Biochemist: The target is a DUF4303 domain-containing protein from Kingella, with this sequence: MPNPQTRYAADFAARLRQAIAAIPAAQRGDIYALSLWFYCEEDDERYPCILFSYNTETHYRRQIARASGASEARWNFAFWLQDEAPASVTLGGENDAALAQWFAASPYHFSDVDHEAALGAAFCAEFIETVINTMRQLFADGTIAGAFGRDIPAIIHKLEYYAVPNSWTKHANPKGLANEFLAWANSV

The starting binder is: GYSMSKEELIAKLKKRLEILIEKAPDDTKLINRVKKIIELAENSDDPVVYFKGIPILSKLKQRFGN

Modelled complex:
Amino acid sequence: MPNPQTRYAADFAARLRQAIAAIPAAQRGDIYALSLWFYCEEDDERYPCILFSYNTETHYRRQIARASGASEARWNFAFWLQDEAPASVTLGGENDAALAQWFAASPYHFSDVDHEAALGAAFCAEFIETVINTMRQLFADGTIAGAFGRDIPAIIHKLEYYAVPNSWTKHANPKGLANEFLAWANSV
Amino acid sequence: GYSMSKEELIAKLKKRLEILIEKAPDDTKLINRVKKIIELAENSDDPVVYFKGIPILSKLKQRFGN
Repeated sequence: MPNPQTRYAADFAARLRQAIAAIPAAQRGDIYALSLWFYCEEDDERYPCILFSYNTETHYRRQIARASGASEARWNFAFWLQDEAPASVTLGGENDAALAQWFAASPYHFSDVDHEAALGAAFCAEFIETVINTMRQLFADGTIAGAFGRDIPAIIHKLEYYAVPNSWTKHANPKGLANEFLAWANSV
Repeated sequence: GYSMSKEELIAKLKKRLEILIEKAPDDTKLINRVKKIIELAENSDDPVVYFKGIPILSKLKQRFGN
């Protein structure tokens, strides 16, 4: 039987594939980017989450007038669909039993009375590596190209829409795929 | 935020809170969490503060539909 970390990674990948499969086929051609919004429920690093979502060319065009320009409307996820995307879904978090089993078995485990910022940060770094590795897997096995007719970039980001960790996105995507996003992010 | 106004976000959170109370009145932890996020959003113009409500909207939609 796989260890809890390996079981969680498999569960995360399966649920992300299900989320992609749930996107109505008629909408997929309009989608140009995926959003993987990292946050911790209750600001507690034992409960890392991904809000999976995406943005569409139609929504982008509607947002141009609200942004400083076309590039911002296109790449700043604050202008994206977020929870309004019909197939958006939260993965991980406080009620995820497989995640809890991984945390409990990890070298980073701590209790409510022993809360340790360094251990929490380390667990979240492992969670982000799981997300990155899952996206690399989905690109490599054709899941993304199969779902959308081509590879499209997956942006892994935090709540701070003006200060995105570019390395997460760079490592999660095939070389060059996220270049438009990275160019915008570096210009701001 | 930028995809929606702060006022629109607060209105959506309040609507989801009503559904949560109706369908899961015993989930007092989640109810109190949503109330706290609404309060934070009402008292801040900083998107970093009120955008914390967006993942909550998605989670409530995932749990209760629509």

Structural biologist: Every structure and outcome here is a computed prediction, with no lab measurement behind it.

Biochemist: Binder Y2, in the N-terminal loop, rests on target A78. Is Y2R bad news for binding?

Structural biologist: Yes, predicted binding suffers. The arginine only grazes target R66, A78 and F79. It probably packs less well than the ring, and brings positive charge near R66.

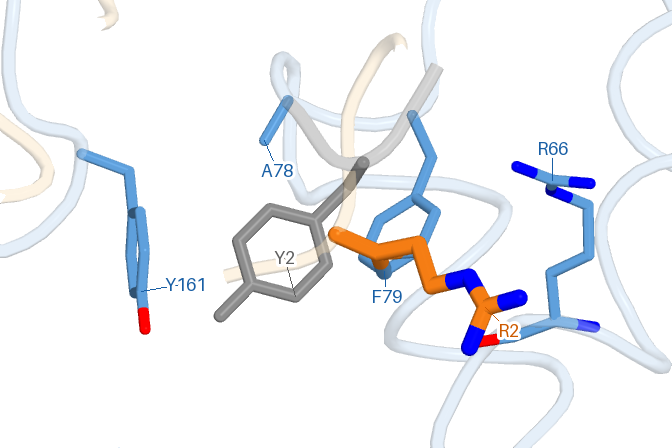
Y2R near target R66, A78 and F79, with the old side chain gray, the new one orange and target residues blue. Here and below, any dashes link polar atoms that lie close in one sampled model; a bond that most other predictions lack is treated as absent in the text.

Biochemist: Binder S3 hydrogen-bonds with target R66, A78 and W80. In helix 3, I54 packs against target W37, Q82 and D83, and Q62 bonds to target T90's backbone. Could S3N+I54V+Q62F cost the binder some grip?

Structural biologist: Yes, the predicted grip loosens drastically, and no reliable bound arrangement emerges. Valine is shorter than isoleucine and phenylalanine cannot make glutamine's hydrogen bond, but the blame can't be divided.

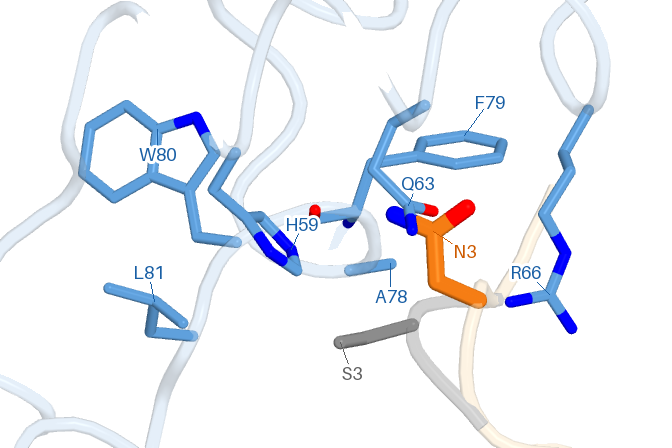
S3N overlaid on the earlier pose, near target R66, A78, F79 and W80.

Biochemist: R33 in binder helix 2 forms a salt bridge with target E42, as K59 in helix 3 does with target E41. Would R33H+K59Q be a step backward?

Structural biologist: Yes, modelled binding worsens greatly, leaving the pose uncertain. Both mutations give up positive charge facing an acidic target loop, a plausible cause, though either could dominate.

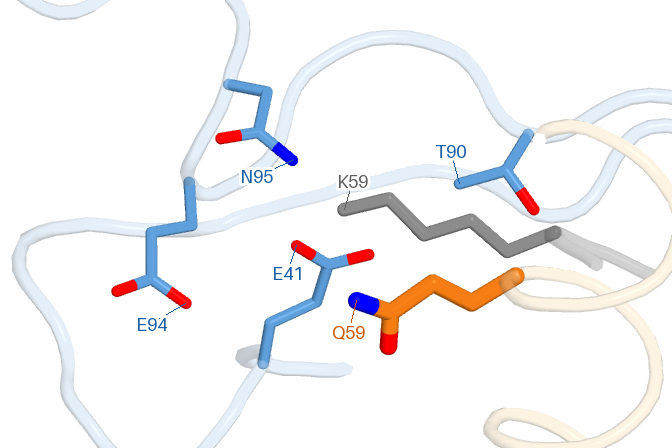
K59Q near target E41, T90 and E94.

Biochemist: We've seen S3's bonds. Binder M4 brushes target R66, D83 and E84, while R16 in helix 1 has no lasting contact. Does S3N+M4Y+R16Q bind less or more avidly than the running best?

Structural biologist: More avidly, by prediction, so all three carry forward. N3 keeps the bonds to target A78 and W80 and adds bonds to H59 and E84. Y4 lies against target D83 and E84, hydrogen-bonding to D83. Q16 stays out of contact, and binder K12 loses its salt bridge to target E84. The loop's new contacts may explain the gain, but no mutation is isolated.

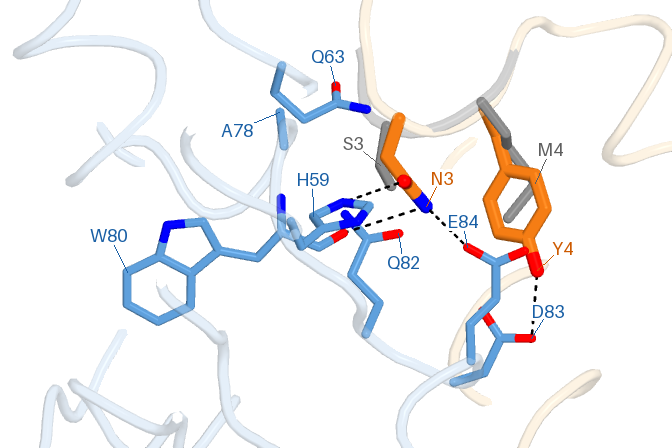
S3N and M4Y among target H59, A78, W80, D83 and E84.

Biochemist: K61 in binder helix 3 meets target D83 through a salt bridge and a hydrogen bond to its backbone. Tighter or looser after K61Y?

Structural biologist: Much looser, the prediction says. Tyrosine hardly reaches D83 and makes neither interaction. This spot seems to need a flexible, positively charged hydrogen-bond donor.

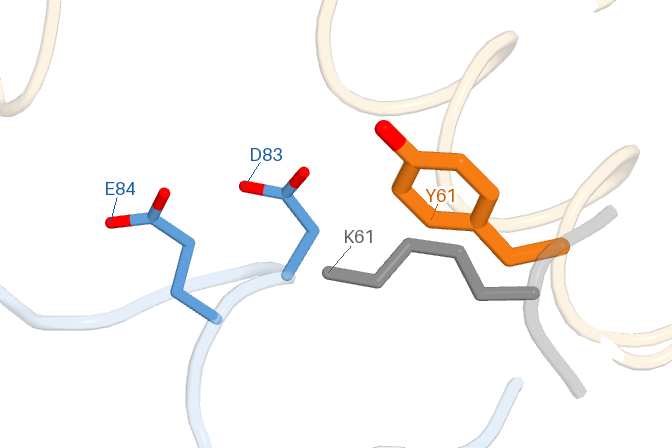
K61Y beside target D83 and E84.

Biochemist: Binder G1 skims target Q63, R66 and F79, and F51 in helix 3 sits against target A78 and L159. Would G1W+F51M bind better or worse than the running best?

Structural biologist: Worse, as computed. W1 settles on target F79 while binder Y2 loses that contact, and M51 touches its surroundings only lightly. Losing the ring's nonpolar packing may matter, though G1W could contribute.

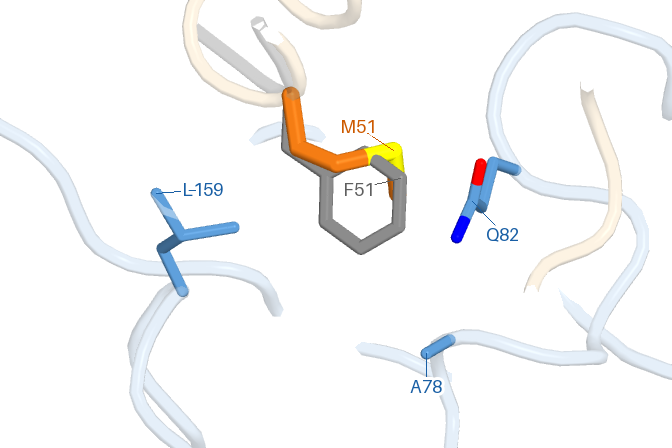
F51M near target A78, Q82 and L159.

Biochemist: Is F51W alone, at that same contact with target A78 and L159, bad news?

Structural biologist: Yes, predicted binding drops. Tryptophan packs against the same residues, so the contacts don't explain it. Perhaps phenylalanine's shape simply fits better.

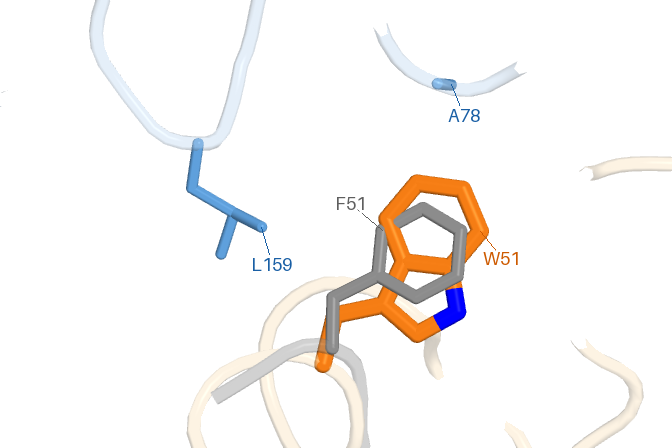
F51W beside target A78 and L159.

Biochemist: Binder K12, in helix 1, now just grazes target E84, while F51 has its nonpolar patch and K59 pairs with target E41. Could K12V+F51S+K59S weaken the grip?

Structural biologist: Yes, the modelled grip weakens severely, with no trustworthy pose. A hydrophobic ring and positive charges vanish together, and any of those losses could be responsible.

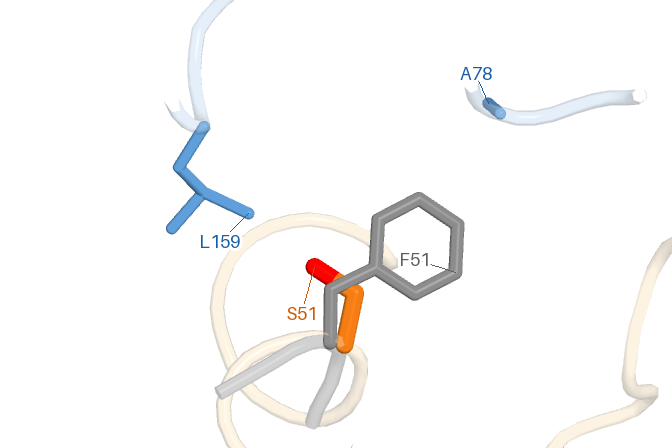
F51S overlaid on the earlier pose, near target A78 and L159.

Biochemist: Binder N3 hydrogen-bonds with target H59, E84, A78 and W80. Would N3A set the binder back?

Structural biologist: Yes, a long way in the prediction. Alanine keeps the backbone-to-backbone bond with target A78 and the packing on F79, but loses the bonds to H59, E84 and W80. That suggests the position needs a polar side chain.

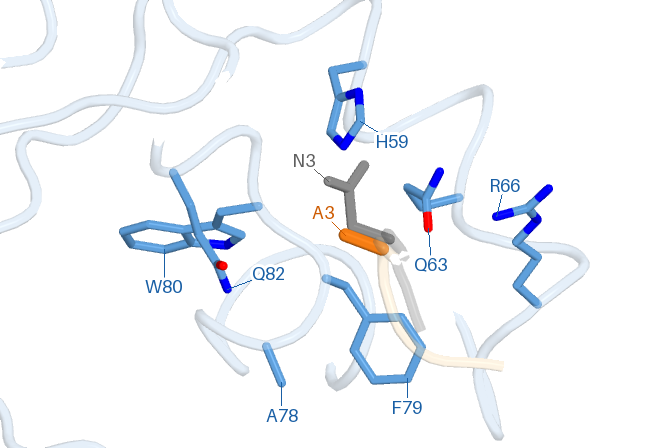
N3A among target H59, A78, F79 and W80.

Biochemist: Binder Y4 packs against target D83 and E84 and bonds to D83. Does reverting it with Y4M give less or more avid binding?

Structural biologist: Far less avid binding is predicted, and the pose becomes unreliable. This isolates the tyrosine's value in the running best. Methionine offers neither a flat ring nor a hydroxyl for the aspartate, which is probably why.

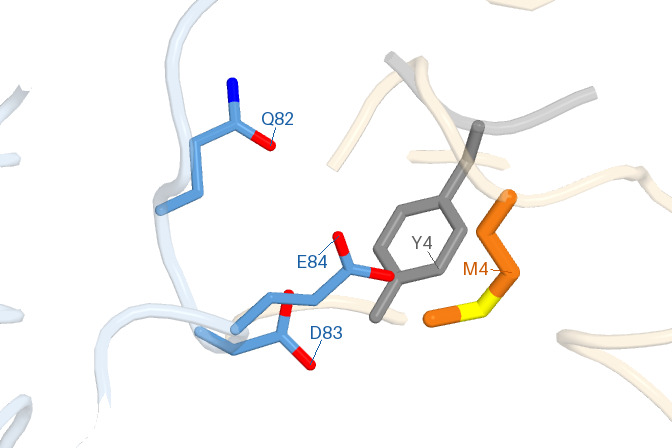
Y4M near target Q82, D83 and E84.

Biochemist: S58, in binder helix 3, touches target L51 and D83. Tighter or looser with S58V?

Structural biologist: Tighter, as modelled, and it joins the running best. Valine keeps those contacts and also reaches target S88, V89 and T90. Its branched, nonpolar side chain likely fills the space by target L51 and V89 better. Binder K12 now forms salt bridges with target D83 and E84, while K61 loses its salt bridge to D83.

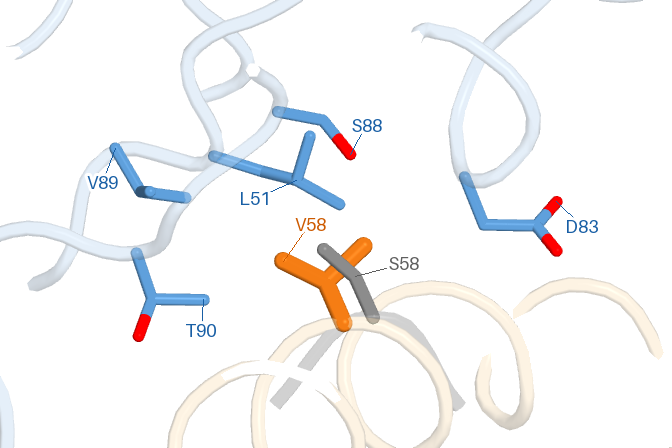
S58V among target L51, D83, S88, V89 and T90.

Biochemist: V48, also in binder helix 3, now leans on target E160. Would V48Y bind better or worse?

Structural biologist: Neither; the prediction is about the same, so valine stays. Tyrosine spreads across target L159, E160 and Y162, but extra contact here apparently adds little.

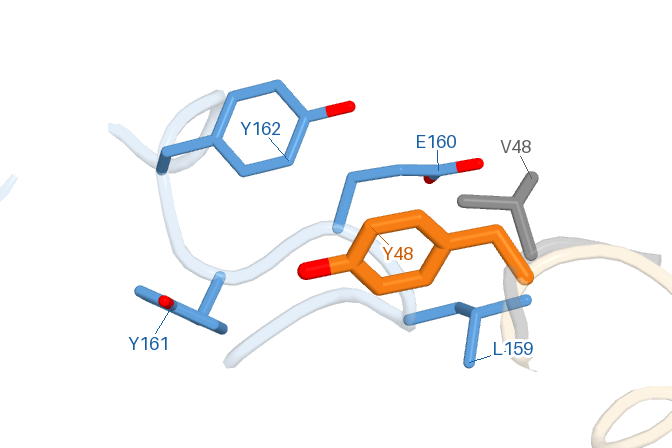
V48Y beside target L159, E160 and Y162.

Biochemist: Binder R33 pairs with target E42 and E94, V48 touches target E160, and K59 pairs with target E41. Is R33M+V48Y+K59V bad news?

Structural biologist: Yes, predicted binding suffers badly, with no convincing pose. Since V48Y is neutral alone, suspicion falls on the lost charges, as with R33H+K59Q.

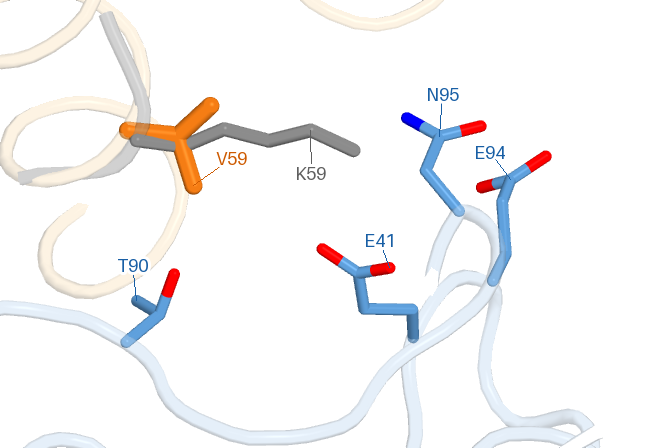
K59V overlaid on the earlier pose, near target E41, T90 and E94.

Biochemist: Binder N3 holds its hydrogen-bond network, I54 contacts target W37, Q82 and D83, and L57 in helix 3 also lies on D83. Could N3L+I54V+L57E cost some grip?

Structural biologist: Yes, a great deal by prediction, and the binder finds no dependable placement. Leucine's side chain cannot hydrogen-bond, valine offers less bulk, and glutamate would put negative charge beside target D83. Each is a plausible contributor.

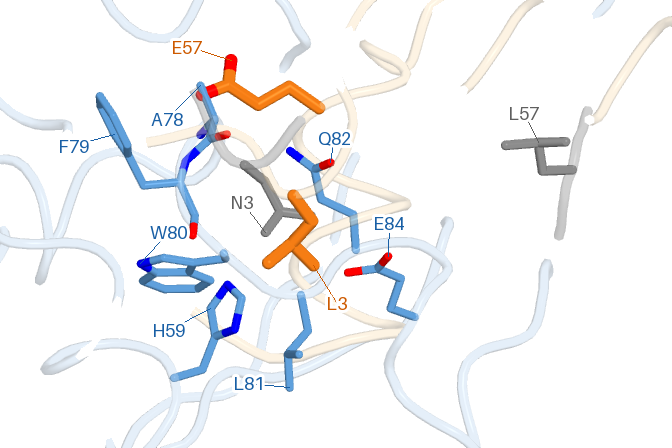
N3L and L57E overlaid on the earlier pose, with target H59, A78, W80 and E84.

Biochemist: Binder K61 now hydrogen-bonds to target S88 and the backbones of D83 and A85. Would K61R be a step backward?

Structural biologist: No, the prediction is more like standing still, and lysine is kept. Arginine still bonds to target S88 and D83's backbone. Unlike tyrosine, it is a flexible, charged donor, which may be all that's required.

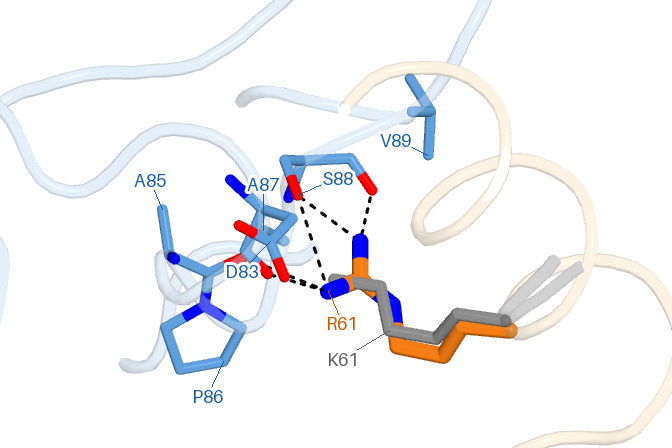
K61R near target D83, A85 and S88.

Biochemist: Binder N3 bonds with target H59, R66, A78, W80 and E84, and P55 in helix 3 packs against target W37, Y39 and L51. Does N3S+P55G bind less or more avidly?

Structural biologist: More avidly, as computed, and both carry forward. S3 keeps the bonds to target H59, A78 and W80, and its backbone bonds to Q63, so serine can evidently serve here too. G55 scarcely touches proline's old partners, yet binder F51 gains target W37 and F77. Removing proline may let the helix seat better, though neither mutation is isolated. The gain comes despite binder E8 nearing the like-charged target E84.

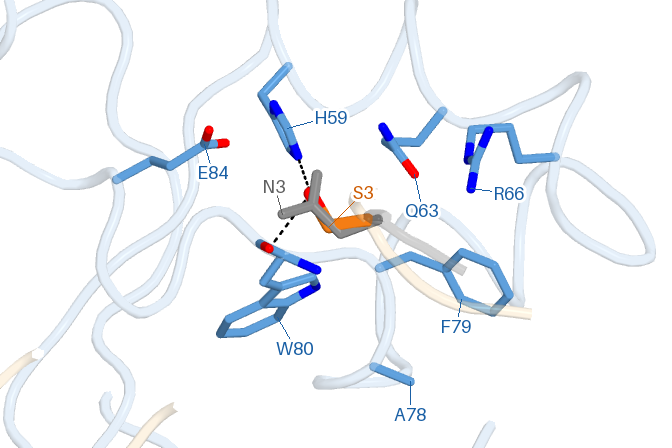
N3S among target H59, Q63, A78, W80 and E84.

Biochemist: Binder Y2's backbone bonds to target R66, while K59 pairs with target E41 and rests on T90. Tighter or looser after Y2A+K59E?

Structural biologist: Far looser in the prediction, with no credible pose. Glutamate facing target E41 would turn attraction into repulsion, although losing the tyrosine may hurt too.

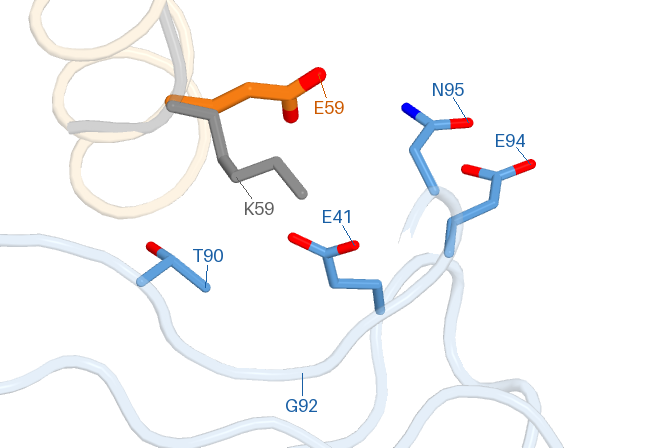
K59E overlaid on the earlier pose, near target E41, T90 and E94.

Biochemist: Binder Y4 still holds target D83 and E84, and G55 only brushes target W37, Y39 and L51. Would Y4M+G55M bind better or worse than the running best?

Structural biologist: Much worse, as modelled. M55 does pack against those residues, but M4 loses the hydrogen bond and barely reaches target Q82 and D83. Y4M is very damaging alone in the earlier design, so it could account for this, leaving G55M's own effect unclear.

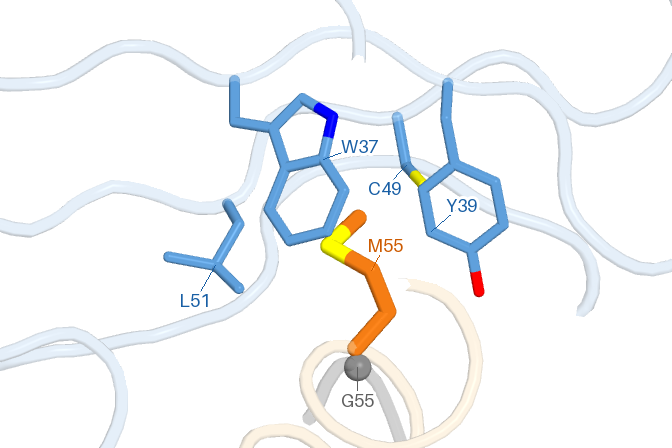
G55M beside target W37, Y39 and L51.

Biochemist: Which design comes out best overall?

Structural biologist: The N3S+P55G variant, which differs from the start by M4Y+R16Q+P55G+S58V. It is predicted to bind far better than the start, with a confidently modelled interface. Its sequence is: GYSYSKEELIAKLKKQLEILIEKAPDDTKLINRVKKIIELAENSDDPVVYFKGIGILVKLKQRFGN

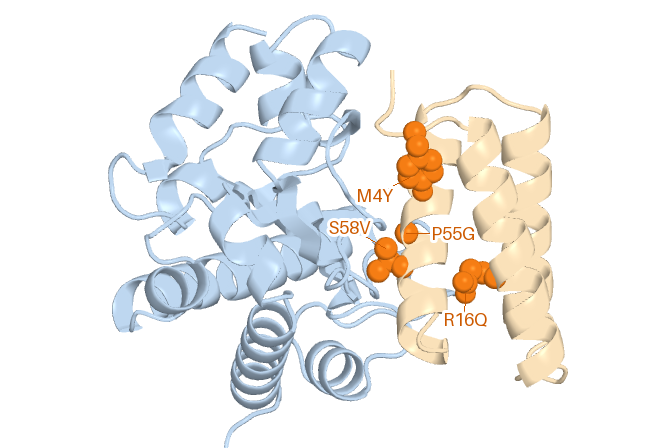
The final complex, with the target pale blue, the binder pale orange and side chains that differ from the start as orange spheres.

Biochemist: So what does this target want from a binder?

Structural biologist: In the binder's N-terminal loop, the predictions favor serine or asparagine at 3, bonding to target H59 and W80, and tyrosine at 4 against target D83 and E84. Along helix 3, they favor phenylalanine at 51 by target A78 and L159, valine at 58 by target L51 and V89, and lysine or arginine at 61 for target D83's backbone. Glycine at 55 looks useful, though it arrives with another mutation. Positive residues at 33 and 59, facing target E42 and E41, also appear important, but neither is changed alone.

The predictions argue against arginine at 2, nonpolar side chains at 3, methionine at 4, tryptophan at 51, tyrosine at 61, and stripping or reversing the charges that face the target's acidic loop.